The target was an EGF-like domain-containing protein from Anopheles.

Target sequence: MFKLAVFGIVLAIISHSDAQCPDNPCGIQASCRLNSAGIPVCSCPFGYLGDPFKECVRPECVSDGDCTEFQGCRKGKCVDPCIYSCGTNAACSTKHHVPVCYCPEGSTGSPFERCDPL

Starting antibody Fv, with heavy (HC) and light (LC) chains each numbered sequentially: VH: EVQLVQSGAEVKKPGSSVKVSCKASGGNFRKSIISWVRQAPGQGLEWMGGIIPHIDTTNYAQKFQGRVTITADESTSTAYMELSSLRSEDTAVYYCARADLIKDTYMIWGQGTLVTVSS VL: NFMLTQPHSVSESPGKTVTISCTRSSGSIGDGDIYWYQQRPGSAPTTVIYRNSKRASGVPDRFSGSIDSSSNSASLTISGLKTEDEADYYCQSKDMPADEIVFGGGTKLTVL

Here is the predicted structure of the unmutated complex.
């Protein structure tokens, strides 16, 4: 009984650091702190972006202007928005950081949803 | 090219506060990490904290939490560090240092500001 | 939290090579990027090495940085030593879980 009480106090005092998230649930390059209830809280360290449960990285962008005109900034990365933006059978090109969807020659429809043969 | 110019030396009484300025020229101030580092006489470098002006986010060393306040004014490209409840142990040269938030680069240091705390 | 340990002083003759170590007390040296700063007497620090091995602008290629996982340390190597290299040298890393910057204790390089 008395050993458990002393051991419990020491554990509470120790729980401020990296060693104080003993089964660190956080992602690569993330920080971990215990909240007042003793539950781990993951965050990306100062100057890092990403998903603190998966990976934090130094950002390559904070706005579209940090990327080429063919890319937009999404969660600290320059990506071509065409990979997620246009509908079935539509073509896409990116200019001024934004996707332009269109139906290719020989098709028609709503390029953000679907293009169908003429 | 980035340059940092800090405010002049100060002499302070124990229990008072000091606010050191750090004016940046060159580079993109909004997309900076501005760090504050101090060096007591004959001692090594000690990190105090930093700010990212773009998102007005601060990070403080645990040792200084509650005594240090770091701010930035984008209109003047100036960062500030205020240290309160000064003690003689706070006598040091205070440096600001700037790195680019995005580009793979390194800190550029200000010239330092001597703060002397004495009765 | 960890400490970065450097020798208090090193000395060597002009033209020779010196290596300054920076040993991490816990966790892996590779868990954070290593930076090296030179500070001449009465002057502000200047960056000489960033991200383990990259030289800052204007730094001669006789300065080099490296990492050694087996000794859990980083090293700053200065070849062709010159009297102007006489300074204090600090390593730095980041404690990613604690979200804090950590400096080594510093090394005084004397060129005799």
């Amino acid at each position: 009984m008395f050993k458990l009480a002393v051991f419990g106090i020491v554990l509470a005092i120790i729980s401020h650091s990296d060693a104080q998230c003993p089964d660190n649930p956080c992602g690569i390059q993330a920080s971990c702190r215990l909240n007042s209830a003793g539950i781990p809280v993951c965050s990306c360290p100062f100057g890092y972006l990403g998903d603190p449960f998966k990976e934090c990285v130094r950002p390559e962008c904070v706005s579209d202007g940090d990327c080429t005109e063919f890319q937009g900034c999404r969660k600290g990365k320059c990506v071509d928005p065409c990979i997620y933006s246009c509908g079935t059978n539509a073509a896409c090109s990116t200019k001024h950081h934004v996707p332009v969807c269109y139906c290719p020659e020989g098709s028609t429809g709503s390029p953000f949803e679907r293009c169908d043969p003429l | 090219e980035v340059q940092l110019v800090q405010s002049g030396a100060e002499v302070k009484k124990p229990g008072s506060s000091v606010k050191v300025s750090c004016k940046a020229s060159g580079g993109n101030f909004r997309k900076s990490i501005i760090s504050w580092v101090r060096q007591a006489p004959g001692q090594g470098l000690e990190w105090m904290g930093g700010i990212i002006p773009h998102i007005d986010t601060t990070n403080y060393a645990q040792k200084f939490q509650g005594r240090v306040t770091i701010t930035a004014d984008e209109s003047t490209s100036t960062a500030y560090m205020e240290l309160s409840s000064l003690r003689s142990e706070d006598t040091a040269v205070y440096y600001c240092a700037r790195a680019d938030l995005i580009k793979d680069t390194y800190m550029i240091w200000g010239q330092g500001t001597l703060v002397t705390v004495s009765s | 939290n960890f400490m970065l340990t450097q020798p208090h002083s090193v000395s060597e003759s002009p033209g020779k090579t010196v290596t300054i170590s920076c040993t991490r007390s816990s966790g892996s040296i590779g868990d954070g990027d290593i930076y090296w700063y030179q500070q001449r007497p009465g002057s502000a620090p200047t960056t000489v090495i960033y991200r383990n091995s990259k030289r800052a602008s204007g730094v001669p290629d006789r300065f080099s940085g490296s990492i050694d996982s087996s000794s859990n340390s980083a090293s700053l190597t200065i070849s062709g030593l010159k009297t102007e290299d006489e300074a204090d040298y600090y390593c730095q890393s980041k404690d990613m879980p604690a979200d804090e910057i950590v400096f080594g204790g510093g090394t005084k390089l004397t060129v005799l």

All structures and binding effects described here were predicted by computation, not measured in a laboratory.

## Round 1

I read LC K94F as a predicted loss for binding. The lysine in CDR-L3 had hydrogen-bonded to the backbone of target F46, which a phenylalanine side chain cannot do. The variant could not be placed reliably on the target, so that explanation remained an inference.

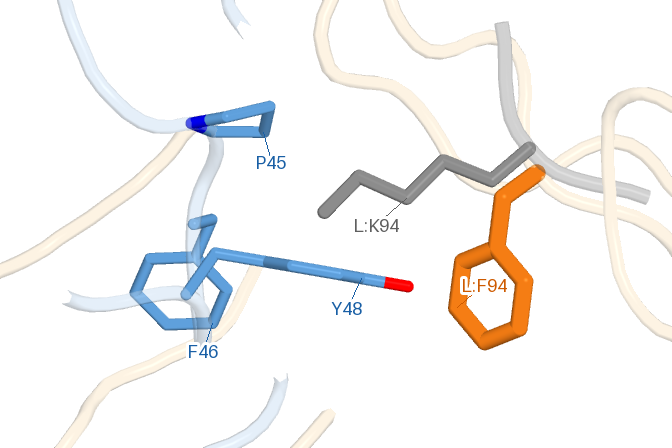
LC K94F near target P45, F46 and Y48, with the old side chain gray, the new one orange and target residues blue. These views use one predicted model apiece and draw its polar contacts as dashes; some don't hold up in repeat predictions, and the text doesn't count them.

## Round 2

With HC I33T + HC I51L + LC D99E, the binder's predicted hold loosened sharply. HC I33 had rested against target F46, HC I51 had grazed it, and LC D99 had hydrogen-bonded to its backbone. The surroundings of that ring may have been disturbed, but no dependable structure emerged and no single substitution could be blamed.

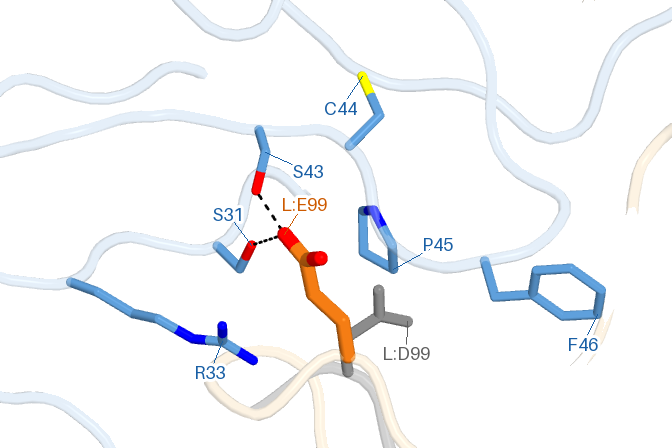
LC D99E with target S31, R33, P45 and F46.

## Round 3

Variant HC I51K + HC D100Y + HC I102W gave a loss in predicted affinity. In CDR-H3, HC D100 had made a backbone hydrogen bond with target R58, while HC I102 had lain against target E60, C61, V62 and D66. The variant's placement was too uncertain to reveal the cause.

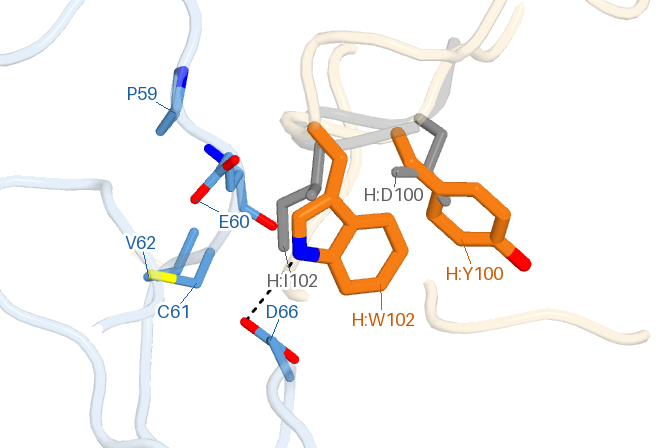
HC D100Y + HC I102W with target P59 through V62 and D66.

## Round 4

HC G50L amounted to a large predicted loss for binding. This CDR-H2 glycine had only brushed target F46. No trustworthy pose was obtained, but glycine often occupies spaces too small for a side chain, so leucine plausibly caused crowding.

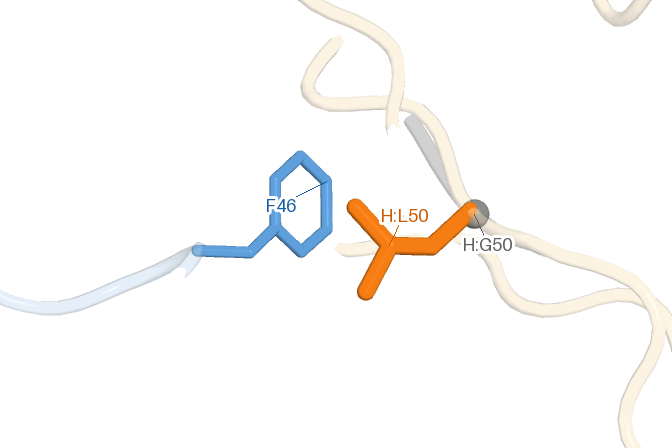
HC G50L overlaid on the earlier design's pose, beside target F46.

## Round 5

With HC I102V + HC T105D + LC K94R, the modelled hold was about unchanged. HC D105 added a salt bridge to target R58, and LC R94 preserved the hydrogen bond to target F46. The smaller HC V102 made a backbone hydrogen bond with target R58 but lost target V62 and D66. Gains and losses may have cancelled.

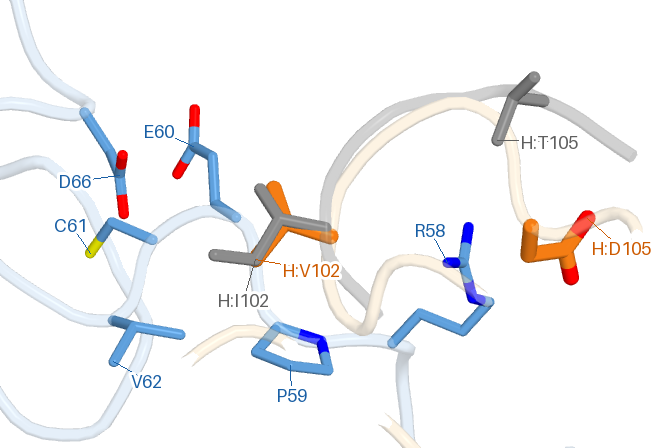
HC I102V + HC T105D with target R58 through V62 and D66.

## Round 6

Variant HC T57K came out near parity in predicted affinity. Threonine and lysine both leaned on target F46, suggesting a tolerant position in CDR-H2. The starting design remained the running best.

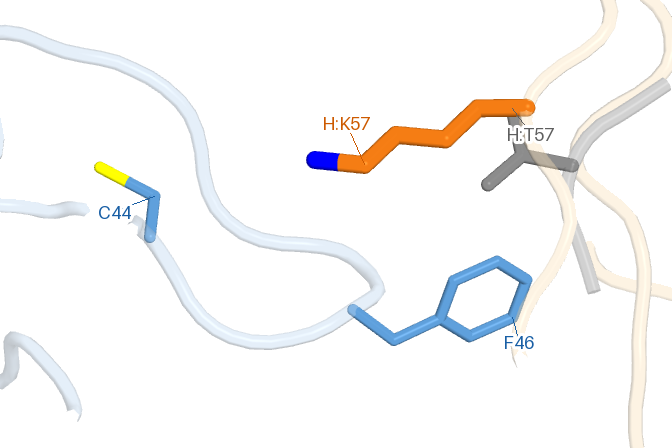
HC T57K with target C44 and F46.

## Round 7

I count HC I55W as a predicted gain for binding. The CDR-H2 isoleucine had made no consistent target contact, whereas tryptophan reached target G47 and L49. Its broad ring probably covered nonpolar surface beyond isoleucine's reach. Elsewhere, HC K31 gained a hydrogen bond to target S63, while HC T57 left target F46 and HC L101 left target G47. This variant became the running best.

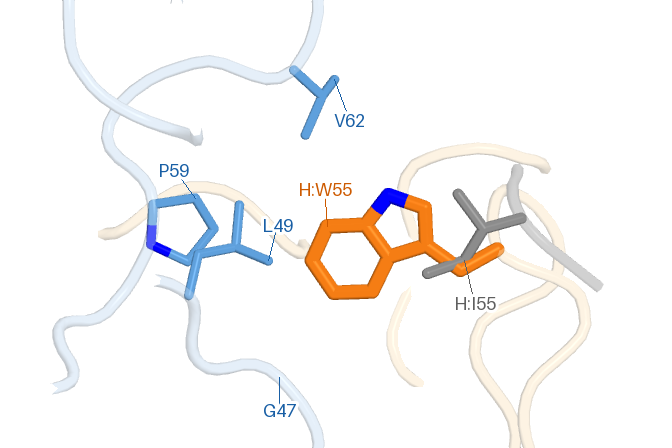
HC I55W with target G47, L49, P59 and V62.

## Round 8

With HC I52L + HC I102T + LC D99S, the predicted hold loosened. The binder shifted, and HC L52 met target G47 and L49 instead of F46. HC T102 kept target E60 but lost C61 and D66, while LC S99 hydrogen-bonded to target S31 instead of the F46 backbone. New contacts elsewhere apparently did not compensate, though the three effects could not be separated.

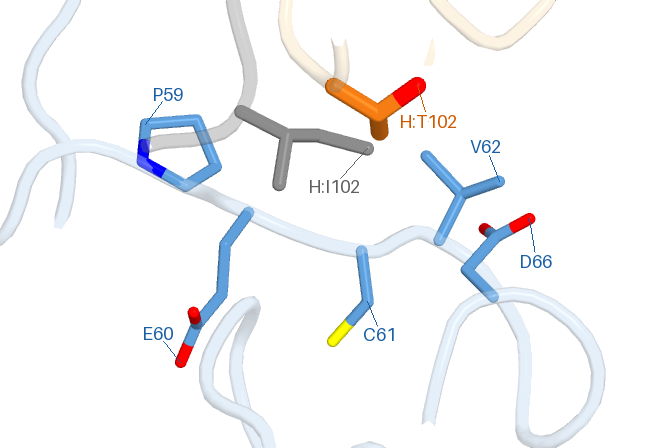
HC I102T with target P59 through V62 and D66.

## Round 9

Variant LC D99F showed a large drop in predicted affinity. Phenylalanine still touched target P45 and F46 but gave up aspartate's hydrogen bond to the F46 backbone. Nearby, LC P97 traded its backbone bond with target C32 for one with S31. Nonpolar contact seemed a poor replacement for the small polar group.

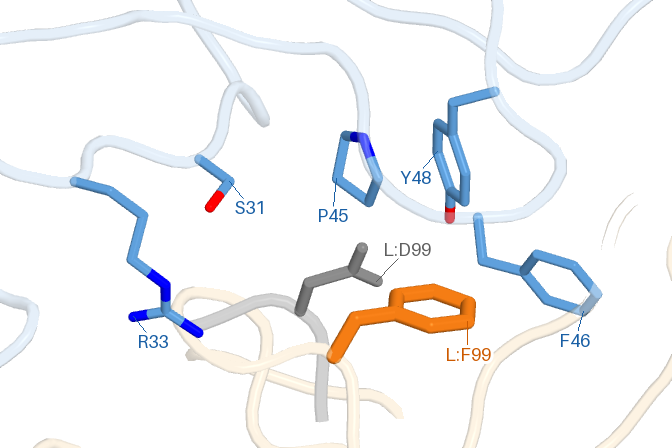
LC D99F with target S31, R33, P45, F46 and Y48.

## Round 10

HC G50M registered as a predicted loss for binding. Methionine made fuller contact with target F46 than glycine had, but hydrogen bonds from HC K31 to target S63 and from LC P97 to target C32 disappeared. As with leucine, added bulk probably disturbed the fit around the ring.

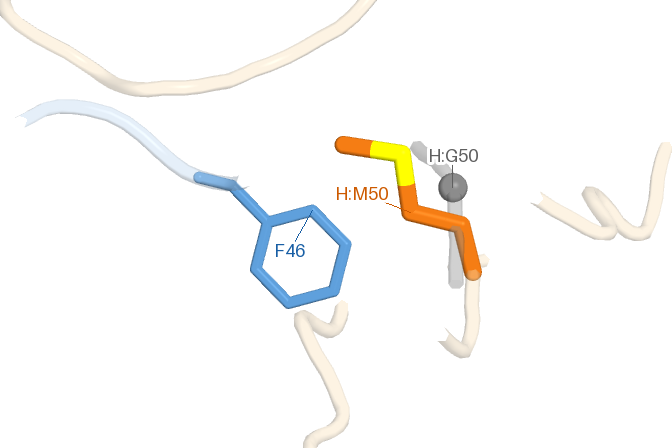
HC G50M beside target F46.

## Round 11

With LC A98D, the expected hold stayed about the same. Both residues at this CDR-L3 position only skimmed target R33, and the added negative charge formed no salt bridge. The substitution was not carried forward.

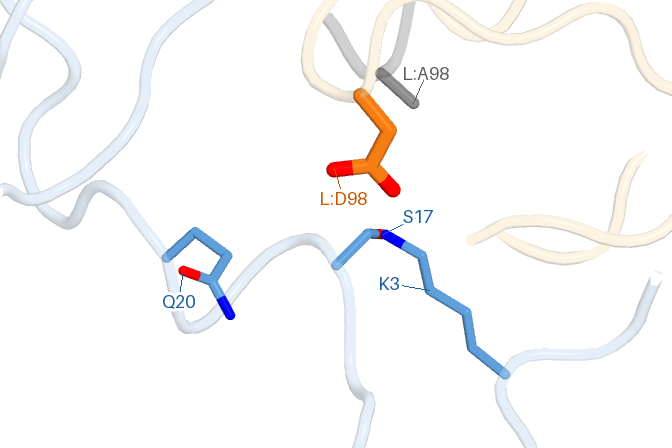
LC A98D with target K3, S17 and Q20.

## Round 12

Variant HC I52N brought a steep loss in predicted affinity. Asparagine still met target F46, but a polar amide is presumably a poorer partner than isoleucine for a phenyl ring. HC W55 also lost target G47, and HC L101 lost target V62.

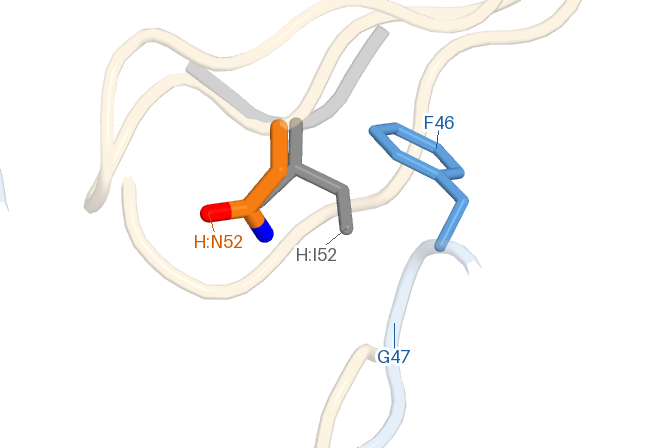
HC I52N with target F46 and G47.

## Round 13

As I see it, HC H54Y + HC I102Y + LC M96F was a predicted gain for binding. HC Y102 retained target E60, C61 and D66, added P59 and V62, and hydrogen-bonded to D66. Tyrosine plausibly suited this mixed surface by offering both a ring and a hydroxyl. HC Y54 stayed against target V62, and LC F96 kept methionine's contacts with target Q29, P45 and Y48. None was tested alone, so the credit belonged to the trio, which joined the running best.

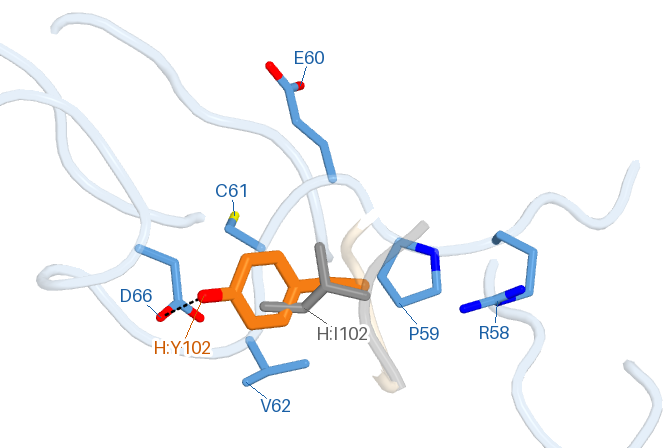
HC I102Y with target R58 through V62 and D66.

## Round 14

With LC D99Y, the computed hold loosened greatly. Tyrosine lay against target F46 and Y48, giving up the P45 contact and the bond to the F46 backbone. HC D100 and HC L101 also lost their backbone hydrogen bonds with target R58. Like phenylalanine, this large ring seemed to unsettle the wider interface.

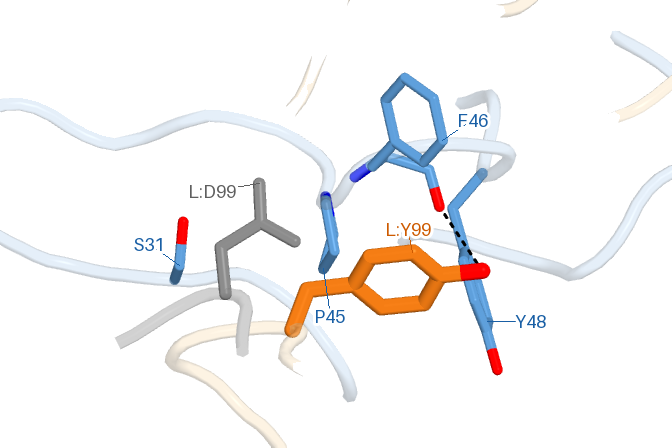
LC D99Y with target S31, P45, F46 and Y48.

## What the predictions favor

The best design overall came from round 13 and carried HC H54Y + HC I55W + HC I102Y + LC M96F. Its predicted binding was far better than the starting design's, with moderate confidence in the modelled interface.

Final sequence: VH: EVQLVQSGAEVKKPGSSVKVSCKASGGNFRKSIISWVRQAPGQGLEWMGGIIPYWDTTNYAQKFQGRVTITADESTSTAYMELSSLRSEDTAVYYCARADLYKDTYMIWGQGTLVTVSS VL: NFMLTQPHSVSESPGKTVTISCTRSSGSIGDGDIYWYQQRPGSAPTTVIYRNSKRASGVPDRFSGSIDSSSNSASLTISGLKTEDEADYYCQSKDFPADEIVFGGGTKLTVL

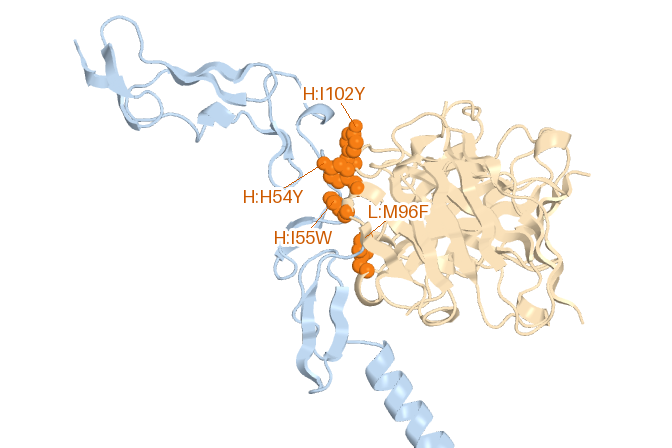
The whole final complex, with the target pale blue, the binder pale orange and side chains that differ from the start as orange spheres.

Around target F46, the predictions favor hydrophobic isoleucine at HC 52, glycine at HC 50 to leave room, and aspartate at LC 99 to bond with the target backbone. Beside these, they favor tryptophan at HC 55 over target G47 and L49. LC 94 appears to suit a long, basic side chain.

Along target R58 through D66, the favored arrangement keeps the backbone bonds of HC D100 and HC L101 with target R58 and the salt bridge from HC K31 to target D66. Tyrosines at HC 54 and HC 102 are supported as a set with phenylalanine at LC 96.

The predictions argue against bulk at HC 50, a polar amide at HC 52, phenylalanine at LC 94 and aromatic rings at LC 99.